The site on this target, a nucleotidyltransferase domain-containing protein from Alphaproteobacteria, poses a problem of mixed chemistry. A serine-rich loop, full of hydrogen-bonding groups, runs into a helix where aliphatic side chains lie beside glutamates. An antibody Fv has to cover the greasy surface while providing partners for the polar groups it buries.

Target sequence: MRRHDAIAALKGQSDAMRALGATGLYLFGSTVRDGASGSSDLDVFVDYDVHSSFSLIELVEIKQLLELRLGVQVDLTTRDSLDPLLRDRIEAWAERIF

Starting Fv: VH: EVQLVESGGGLVQPGGSLRLSCAASGYTISNSSINWVRQAPGKGLEWVGRINLLILLTQYSGKFKGRFTISADTSKNTAYLQMNSLRAEDTAVYYCARKGLGYNGPFDVWGQGTLVTVSS VL: DIQMTQSPSSLSASVGDRVTITCRSSQSLSFYNDIYFLEWYQQKPGKAPKLLIYKASYLHSGVPSRFSGSGSGTDFTLTISSLQPEDFATYYCFQNYDLPVTFGQGTKVEIK

In silico complex, binder last:
């Protein structure tokens, strides 16, 4: 999936993702750089309110929603779950969707 | 007052089908999830599955995948549980329940349950 | 699937007794915060379950203050500080953290 197609498709899901408790969505990995990875995966991470009822259920639903609507496999995580050794680099290169 | 009322339970033969209804009143289901939970006689509670009507996605316990289908008609404010290929072990009281108290809250409202009996 | 194990399976108690029921999950019920997606439900024969406690320790509206929940990680406790006649019921813990959501096997509280 090309970078600008991914951004547009993800923006189209912003209202549904907010309704599931996401307060921010970021695209990262090879798709952000338009790099060739040989993978069809879309790498995204979400922000959520740490004082909310956000759980793994919401992550599963967001992943399922994005895979259904975009037709690709989605690797979804949270900012908190980013590898601490890679977090600063991932955050520096990530594309904010909302 | 928020209420859920199940209906459609009854006696059915093994291999048969049955559709249960969960009629909601006092709120609109279109922005919520409706869950089905069952309880075999003398046994504990078991989650069957749910429909999240905000995003139109369903999830099921793996035990029921392929035999049970959850759907809804928002114009009737009603969710459904379609049960196919019924077995004796599916004999239970079937409850519907909603999640409330904010985002991904607990089951704060339950129906009274409807009994499904599967017997040869 | 997250397995929920309650202890004891049943107990006998008198009105006025302090009752403690434990629930253990096969994995942590917290995301990356101190919110534990553990709930307690009360069920009387022939009736639907009623919510008592959510997020491990939050008392649902209308539930008497003699009920309390505690715990973290994988170990959780429901306490009834002074058992009343209307509290003789079966109690279920429930994880609302990951799919499929799962109940404990139940703890029946009977009159001694």
């Amino acid at each position: 999936m090309r970078r600008h197609d991914a951004i547009a498709a993800l923006k189209g899901q912003s209202d549904a993702m907010r309704a599931l408790g996401a307060t921010g969505l970021y695209l990262f990995g090879s798709t952000v750089r338009d790099g060739a990875s040989g993978s069809s995966d879309l790498d995204v991470f979400v922000d959520y309110d740490v004082h909310s009822s956000f759980s793994l259920i919401e992550l599963v639903e967001i992943k399922q929603l994005l895979e259904l609507r975009l037709g690709v496999q989605v690797d979804l995580t949270t900012r908190d779950s980013l590898d601490p050794l890679l977090r600063d680099r991932i955050e520096a290169w990530a594309e904010r969707i909302f | 007052e928020v209420q859920l009322v199940e209906s459609g339970g009854g006696l059915v033969q093994p291999g048969g089908s049955l559709r249960l209804s969960c009629a909601a009143s006092g709120y609109t289901i279109s922005n919520s999830s409706i869950n089905w939970v069952r309880q075999a006689p003398g046994k504990g509670l078991e989650w069957v599955g749910r429909i999240n009507l905000l995003i139109l996605l369903t999830q099921y316990s793996g035990k029921f995948k392929g035999r049970f289908t959850i759907s809804a008609d928002t114009s009737k404010n009603t969710a459904y549980l379609q049960m196919n290929s019924l077995r004796a072990e599916d004999t239970a009281v079937y409850y519907c329940a909603r999640k409330g108290l904010g985002y991904n809250g607990p089951f704060d409202v339950w129906g009274q349950g409807t009994l499904v009996t599967v017997s040869s | 699937d997250i397995q929920m194990t309650q202890s004891p399976s049943s107990l006998s108690a008198s009105v006025g007794d302090r009752v403690t029921i434990t629930c253990r999950s096969s994995q942590s019920l917290s995301f990356y915060n101190d919110i534990y997606f553990l709930e307690w439900y009360q069920q009387k024969p022939g009736k639907a379950p009623k919510l008592l406690i959510y997020k491990a320790s939050y008392l649902h509206s209308g539930v008497p203050s003699r009920f309390s929940g505690s715990g973290s990680g994988t170990d959780f406790t429901l306490t009834i500080s002074s058992l009343q006649p209307e509290d003789f019921a079966t109690y279920y813990c429930f994880q609302n953290y990951d799919l499929p959501v799962t109940f404990g096997q139940g703890t029946k509280v009977e009159i001694k």

All structures and outcomes here come from computation, and none from experiment. Numbering is sequential along each chain. Binder residues are marked heavy or light, and their contact partners belong to the target. Each candidate is built on, and compared with, the incumbent, the best design so far.

## Candidate 1

Light F31V with light F37I reduces predicted binding. In CDR-L1, light F31 lies against target Y48, F54, L56, L59 and T78, while light F37 covers S53 through S55. The mutant cannot be placed reliably on the target, so its contacts are unknown. Smaller, beta-branched side chains may be unable to replace both rings.

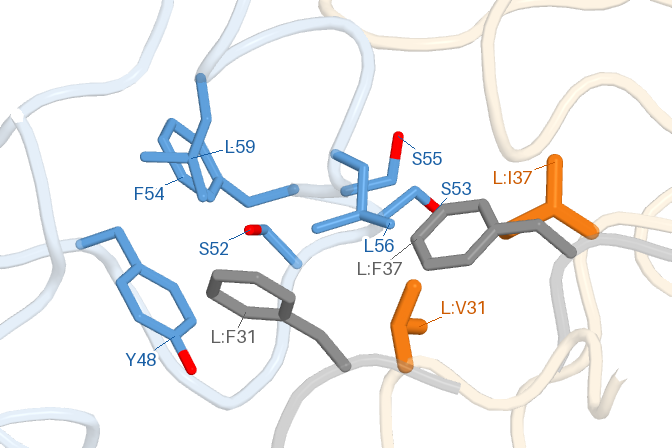
Light F31V and F37I near target Y48, S52 to L56 and L59, with old side chains gray, new ones orange and target residues blue. The close-ups each come from a single predicted structure, whose polar contacts are dashed; only those that persist from model to model count as bonds in the text.

## Candidate 2

Heavy L54G and light L99K together are computed to be unfavorable. Glycine gives up the CDR-H2 leucine's contact with target A19. In CDR-L3, lysine still reaches target V60 but leaves I57. Either the lost nonpolar contact or a charge beside aliphatic residues could be responsible.

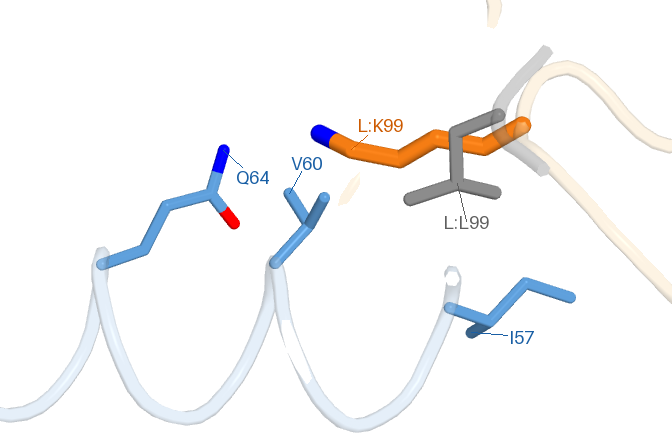
Light L99K with target I57, V60 and Q64.

## Candidate 3

With heavy Q59K and light F37L, predicted binding is essentially unchanged. The glutamine's hydrogen bond to target Q64 gives way to a glancing lysine contact, and leucine keeps S53 and S55 while losing F54. Light N33 gains a bond to the S52 backbone, which may compensate. The starting design remains the incumbent.

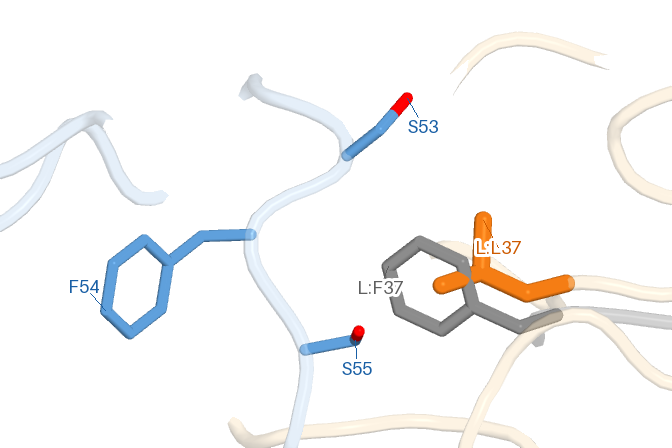
Light F37L beside target S53, F54 and S55.

## Candidate 4

Light Y32Q plus light Y97L is predicted to boost binding. Light Y32 rests on target D80 and S81 and hydrogen-bonds to S81, whereas the flexible glutamine bonds to Y48, T78 and S81. Light L97 loses side-chain contact with S55 but preserves the backbone hydrogen bonds to S55, L56 and I57. Heavy Y103 also gains a bond to S52.

Better polar pairing is a plausible explanation, though neither mutation is tested alone. Both pass into the new incumbent.

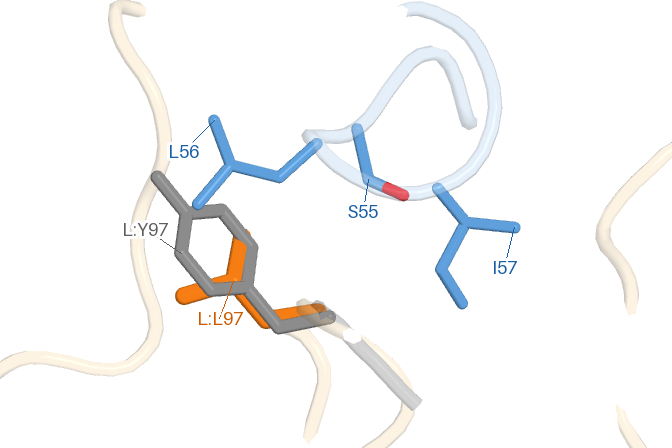
Light Y97L against target S55, L56 and I57.

## Candidate 5

Heavy L54H leaves predicted affinity about level. The imidazole sits against target A19 as the leucine does, so this small nonpolar contact seems not to require an aliphatic partner. The incumbent keeps leucine.

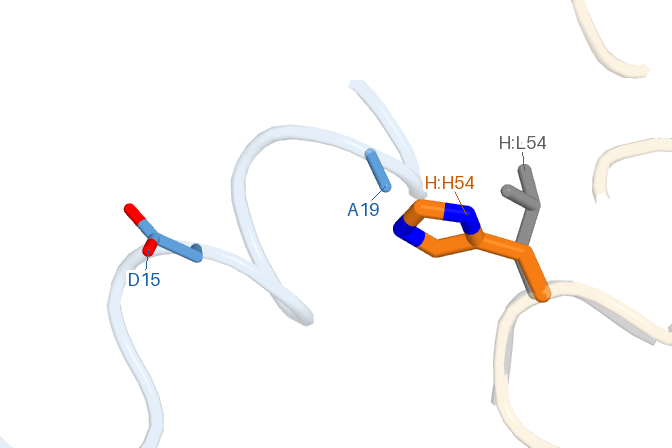
Heavy L54H near target D15 and A19.

## Candidate 6

For heavy L54K, the modelled interaction is about as strong as the incumbent's. Lysine only grazes target A19, loosening the leucine's contact at no evident cost. Together with the histidine result, this suggests a tolerant, peripheral position.

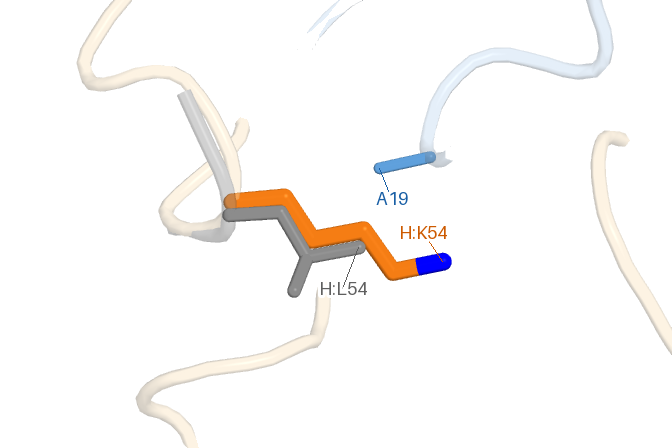
Heavy L54K next to target A19.

## Candidate 7

Combining light F31Y and light F37D makes predicted affinity much lower. Tyrosine retains target S55, L56, L59 and T78 but loses the aromatic neighbors Y48 and F54. Aspartate hardly reaches the S53 to S55 stretch that light F37 covers. The added hydroxyl may fit poorly, and a carboxylate is costly to desolvate without a good partner, but the two effects cannot be separated.

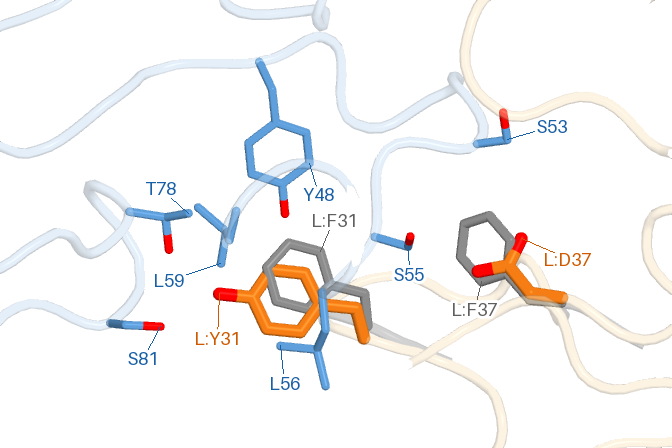
Light F31Y and F37D among target Y48, S53, S55, L56, L59, T78 and S81.

## Candidate 8

Heavy Y103V with light L97F has little effect on predicted binding. The CDR-H3 tyrosine spans target L20, G21, S53, F54 and E58 and hydrogen-bonds to the loop, while valine contacts only E58. Light F97 keeps the backbone bonds and adds contact with S55, and light K55 bonds to S53. These gains may offset the loss, or the tyrosine may contribute less than its reach suggests.

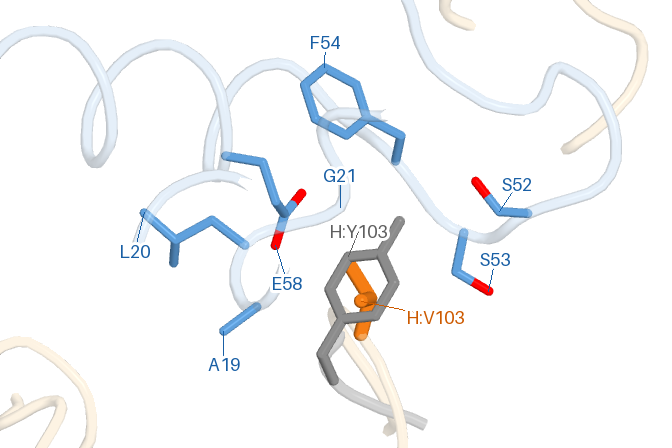
Heavy Y103V with target A19 to G21, S52 to F54 and E58.

## Candidate 9

Predicted affinity holds steady with heavy I55L. Moving the branch point trades contact with target E61 and L65 for A16, with L20 retained. Heavy L57 picks up E61, so the CDR-H2 hydrophobes appear able to share this surface in different ways.

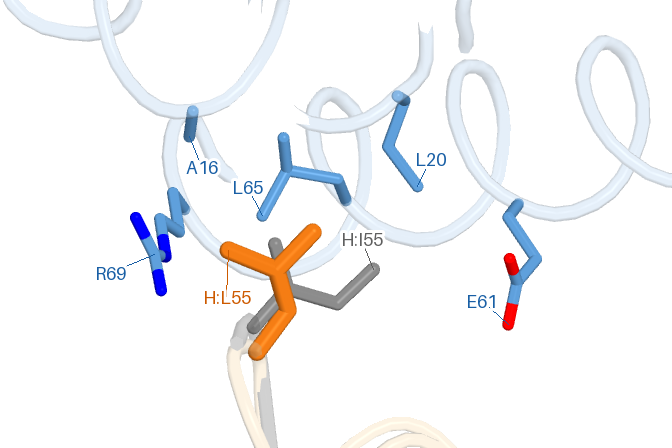
Heavy I55L among target A16, L20, E61, L65 and R69.

## Candidate 10

Heavy R50Y makes the modelled interaction stronger. The CDR-H2 arginine forms a salt bridge with target E61, and tyrosine replaces this with a hydrogen bond plus ring contact against the same glutamate. A neutral donor that also covers the side chain may gain more than a charge pair, which carries a larger desolvation cost. Here the effect belongs to a single mutation, and it joins the incumbent.

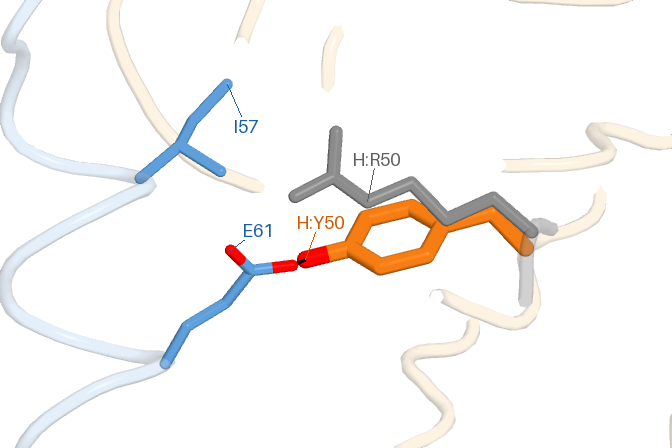
Heavy R50Y facing target I57 and E61.

## Candidate 11

Heavy Y103P and light F31L leave predicted binding where it was. Proline abandons the tyrosine's broad contact and its bond to target S52, just brushing S53. Light L31 holds Y48, F54, S55 and L56 but falls short of L59 and T78, while light Q32 loses its bonds to T78 and S81 and settles against D80. The contacts do not explain why so much loss is tolerated.

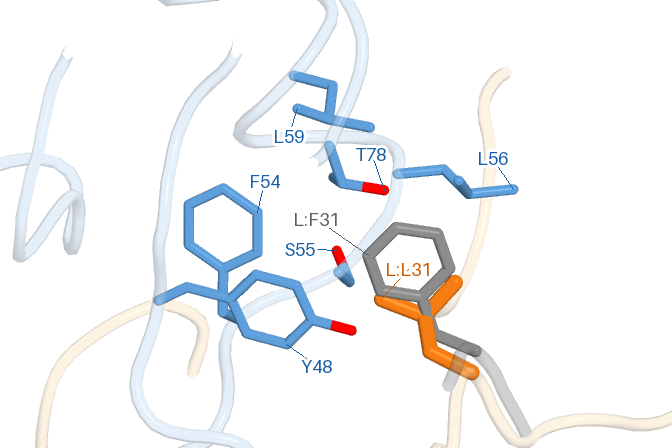
Light F31L with target Y48, F54 to L56, L59 and T78.

## Candidate 12

Light I35T is computed to be neutral. This CDR-L1 isoleucine only skims target V50, H51 and S52, and threonine similarly skims V50 and S52. With so little surface involved, added polarity probably has little to act on.

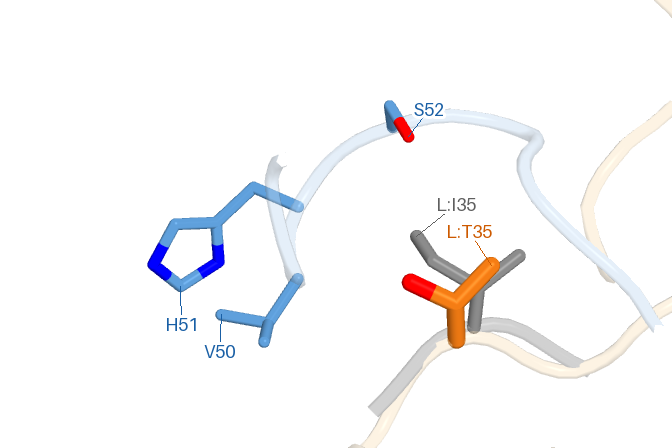
Light I35T near target V50, H51 and S52.

## Candidate 13

The pair heavy L57R and light K55Y is predicted to diminish binding sharply. Heavy L57 lies on target Q64 and L65, while light K55 in CDR-L2 has only marginal contact with S53. No dependable bound arrangement emerges for the mutant. A charge on the helix's nonpolar surface or a bulky ring by the loop could be disruptive, but both ideas are conjecture.

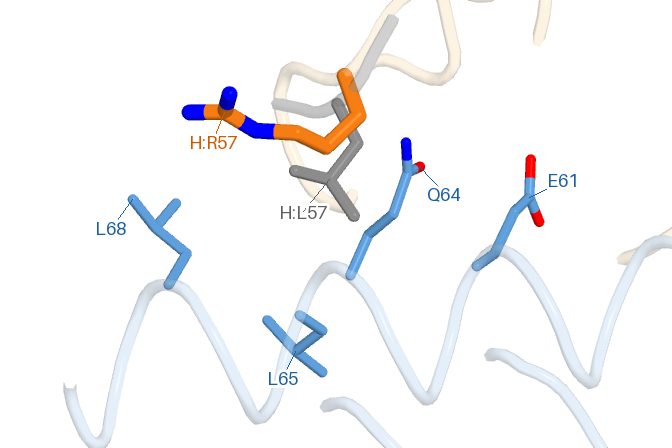
Heavy L57R beside target E61, Q64, L65 and L68.

## Candidate 14

Predicted affinity is lower with heavy Y50W and light F37Q. Tryptophan lacks the tyrosine hydroxyl, loses the hydrogen bond to target E61 and makes only faint contact there. Glutamine bonds to the S53 backbone but gives up the phenylalanine's contact with S55. The new bond evidently does not outweigh the combined losses.

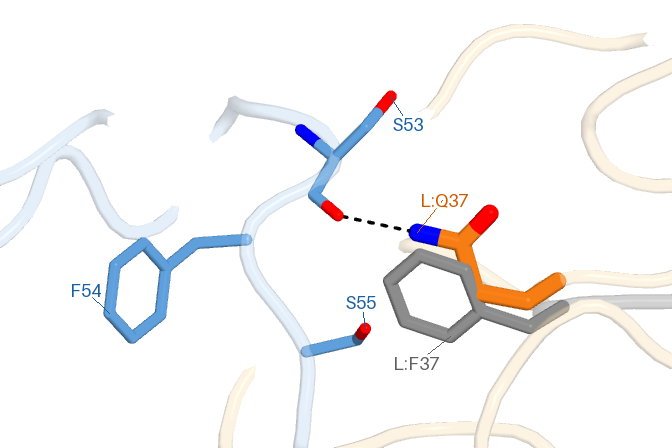
Light F37Q along target S53, F54 and S55.

## Candidate 15

Heavy Y103K together with light F31L yields no appreciable change in predicted binding. Lysine loses the bond to target S52 but runs along L20 and G21 and bonds to the A19 backbone. Light L31 again lets go of L59 and T78, and light Q32 again shifts to D80. Heavy position 103 appears to accept very different chemistries.

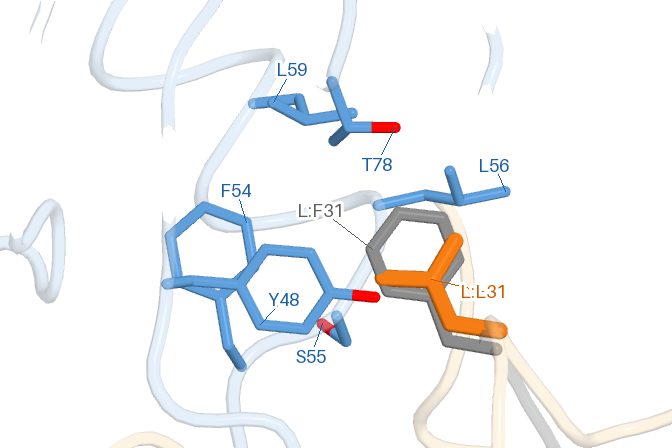
Light F31L amid target Y48, F54, S55, L56, L59 and T78.

## Candidate 16

With light F31H and light F37W, the modelled interaction gets much weaker. Of the phenylalanine's partners, light H31 keeps only target L56. Tryptophan covers S53 through S55, but heavy Y103 and heavy N104 lose hydrogen bonds to the loop. A polar ring may suit the hydrophobic patch poorly, and the larger indole may disturb its neighbors.

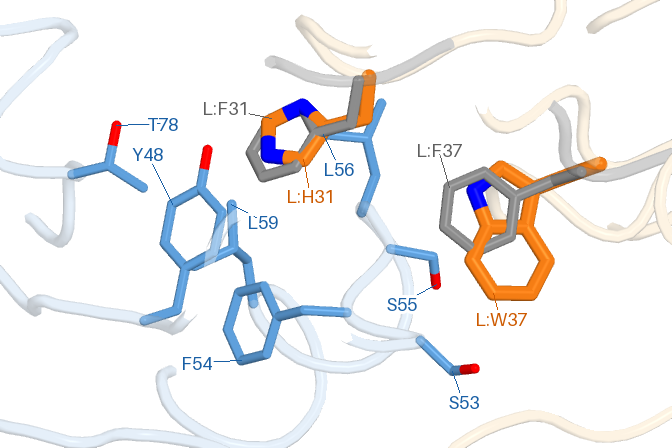
Light F31H and F37W with target Y48, S53 to L56, L59 and T78.

## Candidate 17

Predicted binding is improved by light F31L with light F37H. Leucine retains target Y48 and F54 through L56, releasing L59 and T78. Histidine preserves the ring contact with S53 and S55 and adds a hydrogen bond to the F54 backbone. Light Q32 loses its bonds to Y48, T78 and S81 and moves against D80.

A compact ring that both covers the loop and bonds to it offers a plausible explanation, especially as the earlier F31L pairs are neutral. Those pairs also alter heavy Y103, however, so the gain can only be assigned to the combination. Both mutations enter the incumbent.

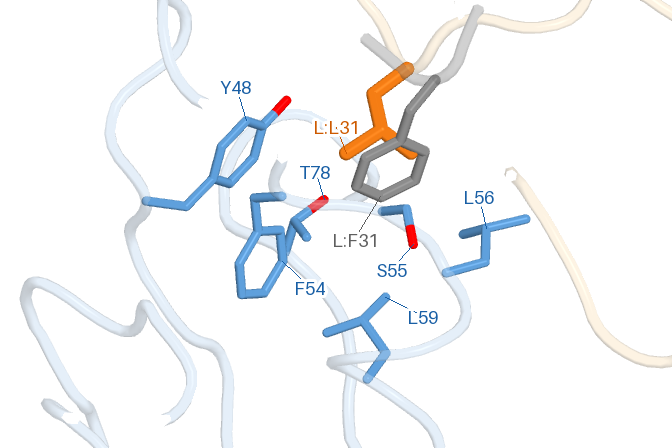
Light F31L set against target Y48, F54 to L56, L59 and T78.

## Candidate 18

Heavy Y103H plus light I35V leaves predicted affinity much the same. Histidine loses the tyrosine's bond to target S52 and only lightly meets G21, the loop and E58. Valine contacts H51 as isoleucine does. Both positions again look permissive, and the incumbent stays.

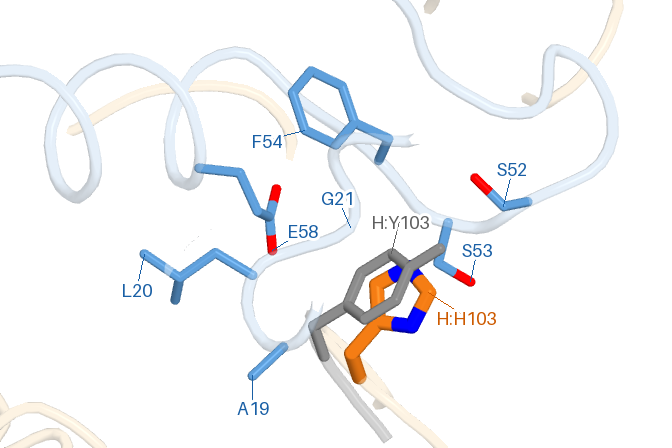
Heavy Y103H near target A19 to G21, S52 to F54 and E58.

## The resulting design

Candidate 17 is the best overall, carrying heavy R50Y and light F31L, Y32Q, F37H and Y97L. Its predicted binding is much stronger than the starting design's, and its interface is modelled with confidence.

Final Fv: VH: EVQLVESGGGLVQPGGSLRLSCAASGYTISNSSINWVRQAPGKGLEWVGYINLLILLTQYSGKFKGRFTISADTSKNTAYLQMNSLRAEDTAVYYCARKGLGYNGPFDVWGQGTLVTVSS VL: DIQMTQSPSSLSASVGDRVTITCRSSQSLSLQNDIYHLEWYQQKPGKAPKLLIYKASYLHSGVPSRFSGSGSGTDFTLTISSLQPEDFATYYCFQNLDLPVTFGQGTKVEIK

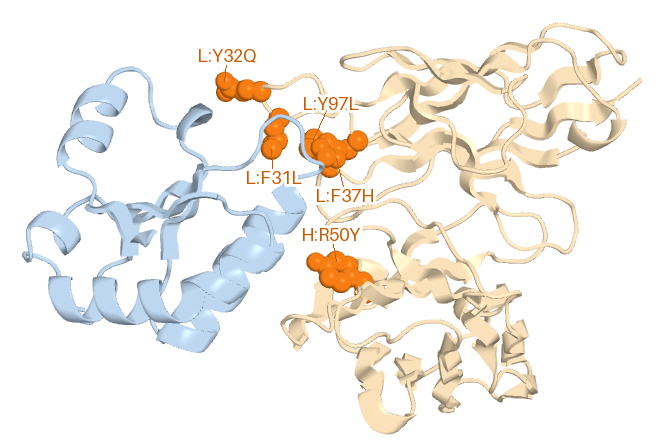
The whole final complex, with the target pale blue, the binder pale orange and side chains that differ from the start as orange spheres.

## What the target wants

Along the target helix, the predictions favor tyrosine over arginine at heavy 50, where it covers I57 and E61 and hydrogen-bonds to E61. Aliphatic residues at heavy 55, heavy 57 and light 99 cover target L20, L65, I57 and V60. Heavy N52 and heavy N104 supply polar contacts to E61 and the loop, though neither is varied.

Around the target loop, the favored combination is a hydrophobe at light 31, leucine in the best design, against Y48, F54 and L56, and histidine at light 37 bonding to the F54 backbone. Glutamine at light 32 is favored together with leucine at light 97, whose backbone bonds to S55 through I57 persist with tyrosine and phenylalanine too. Heavy 54, heavy 103 and light 35 allow more latitude.

The predictions discourage shrinking both light 31 and 37 to beta-branched residues, or pairing a polar ring at light 31 with aspartate or tryptophan at light 37. Heavy W50, heavy R57 and light K99 also warrant caution, although each is seen only alongside another mutation. Overall, the modelled site favors neutral side chains that cover its surface and pair with the polar groups beneath them.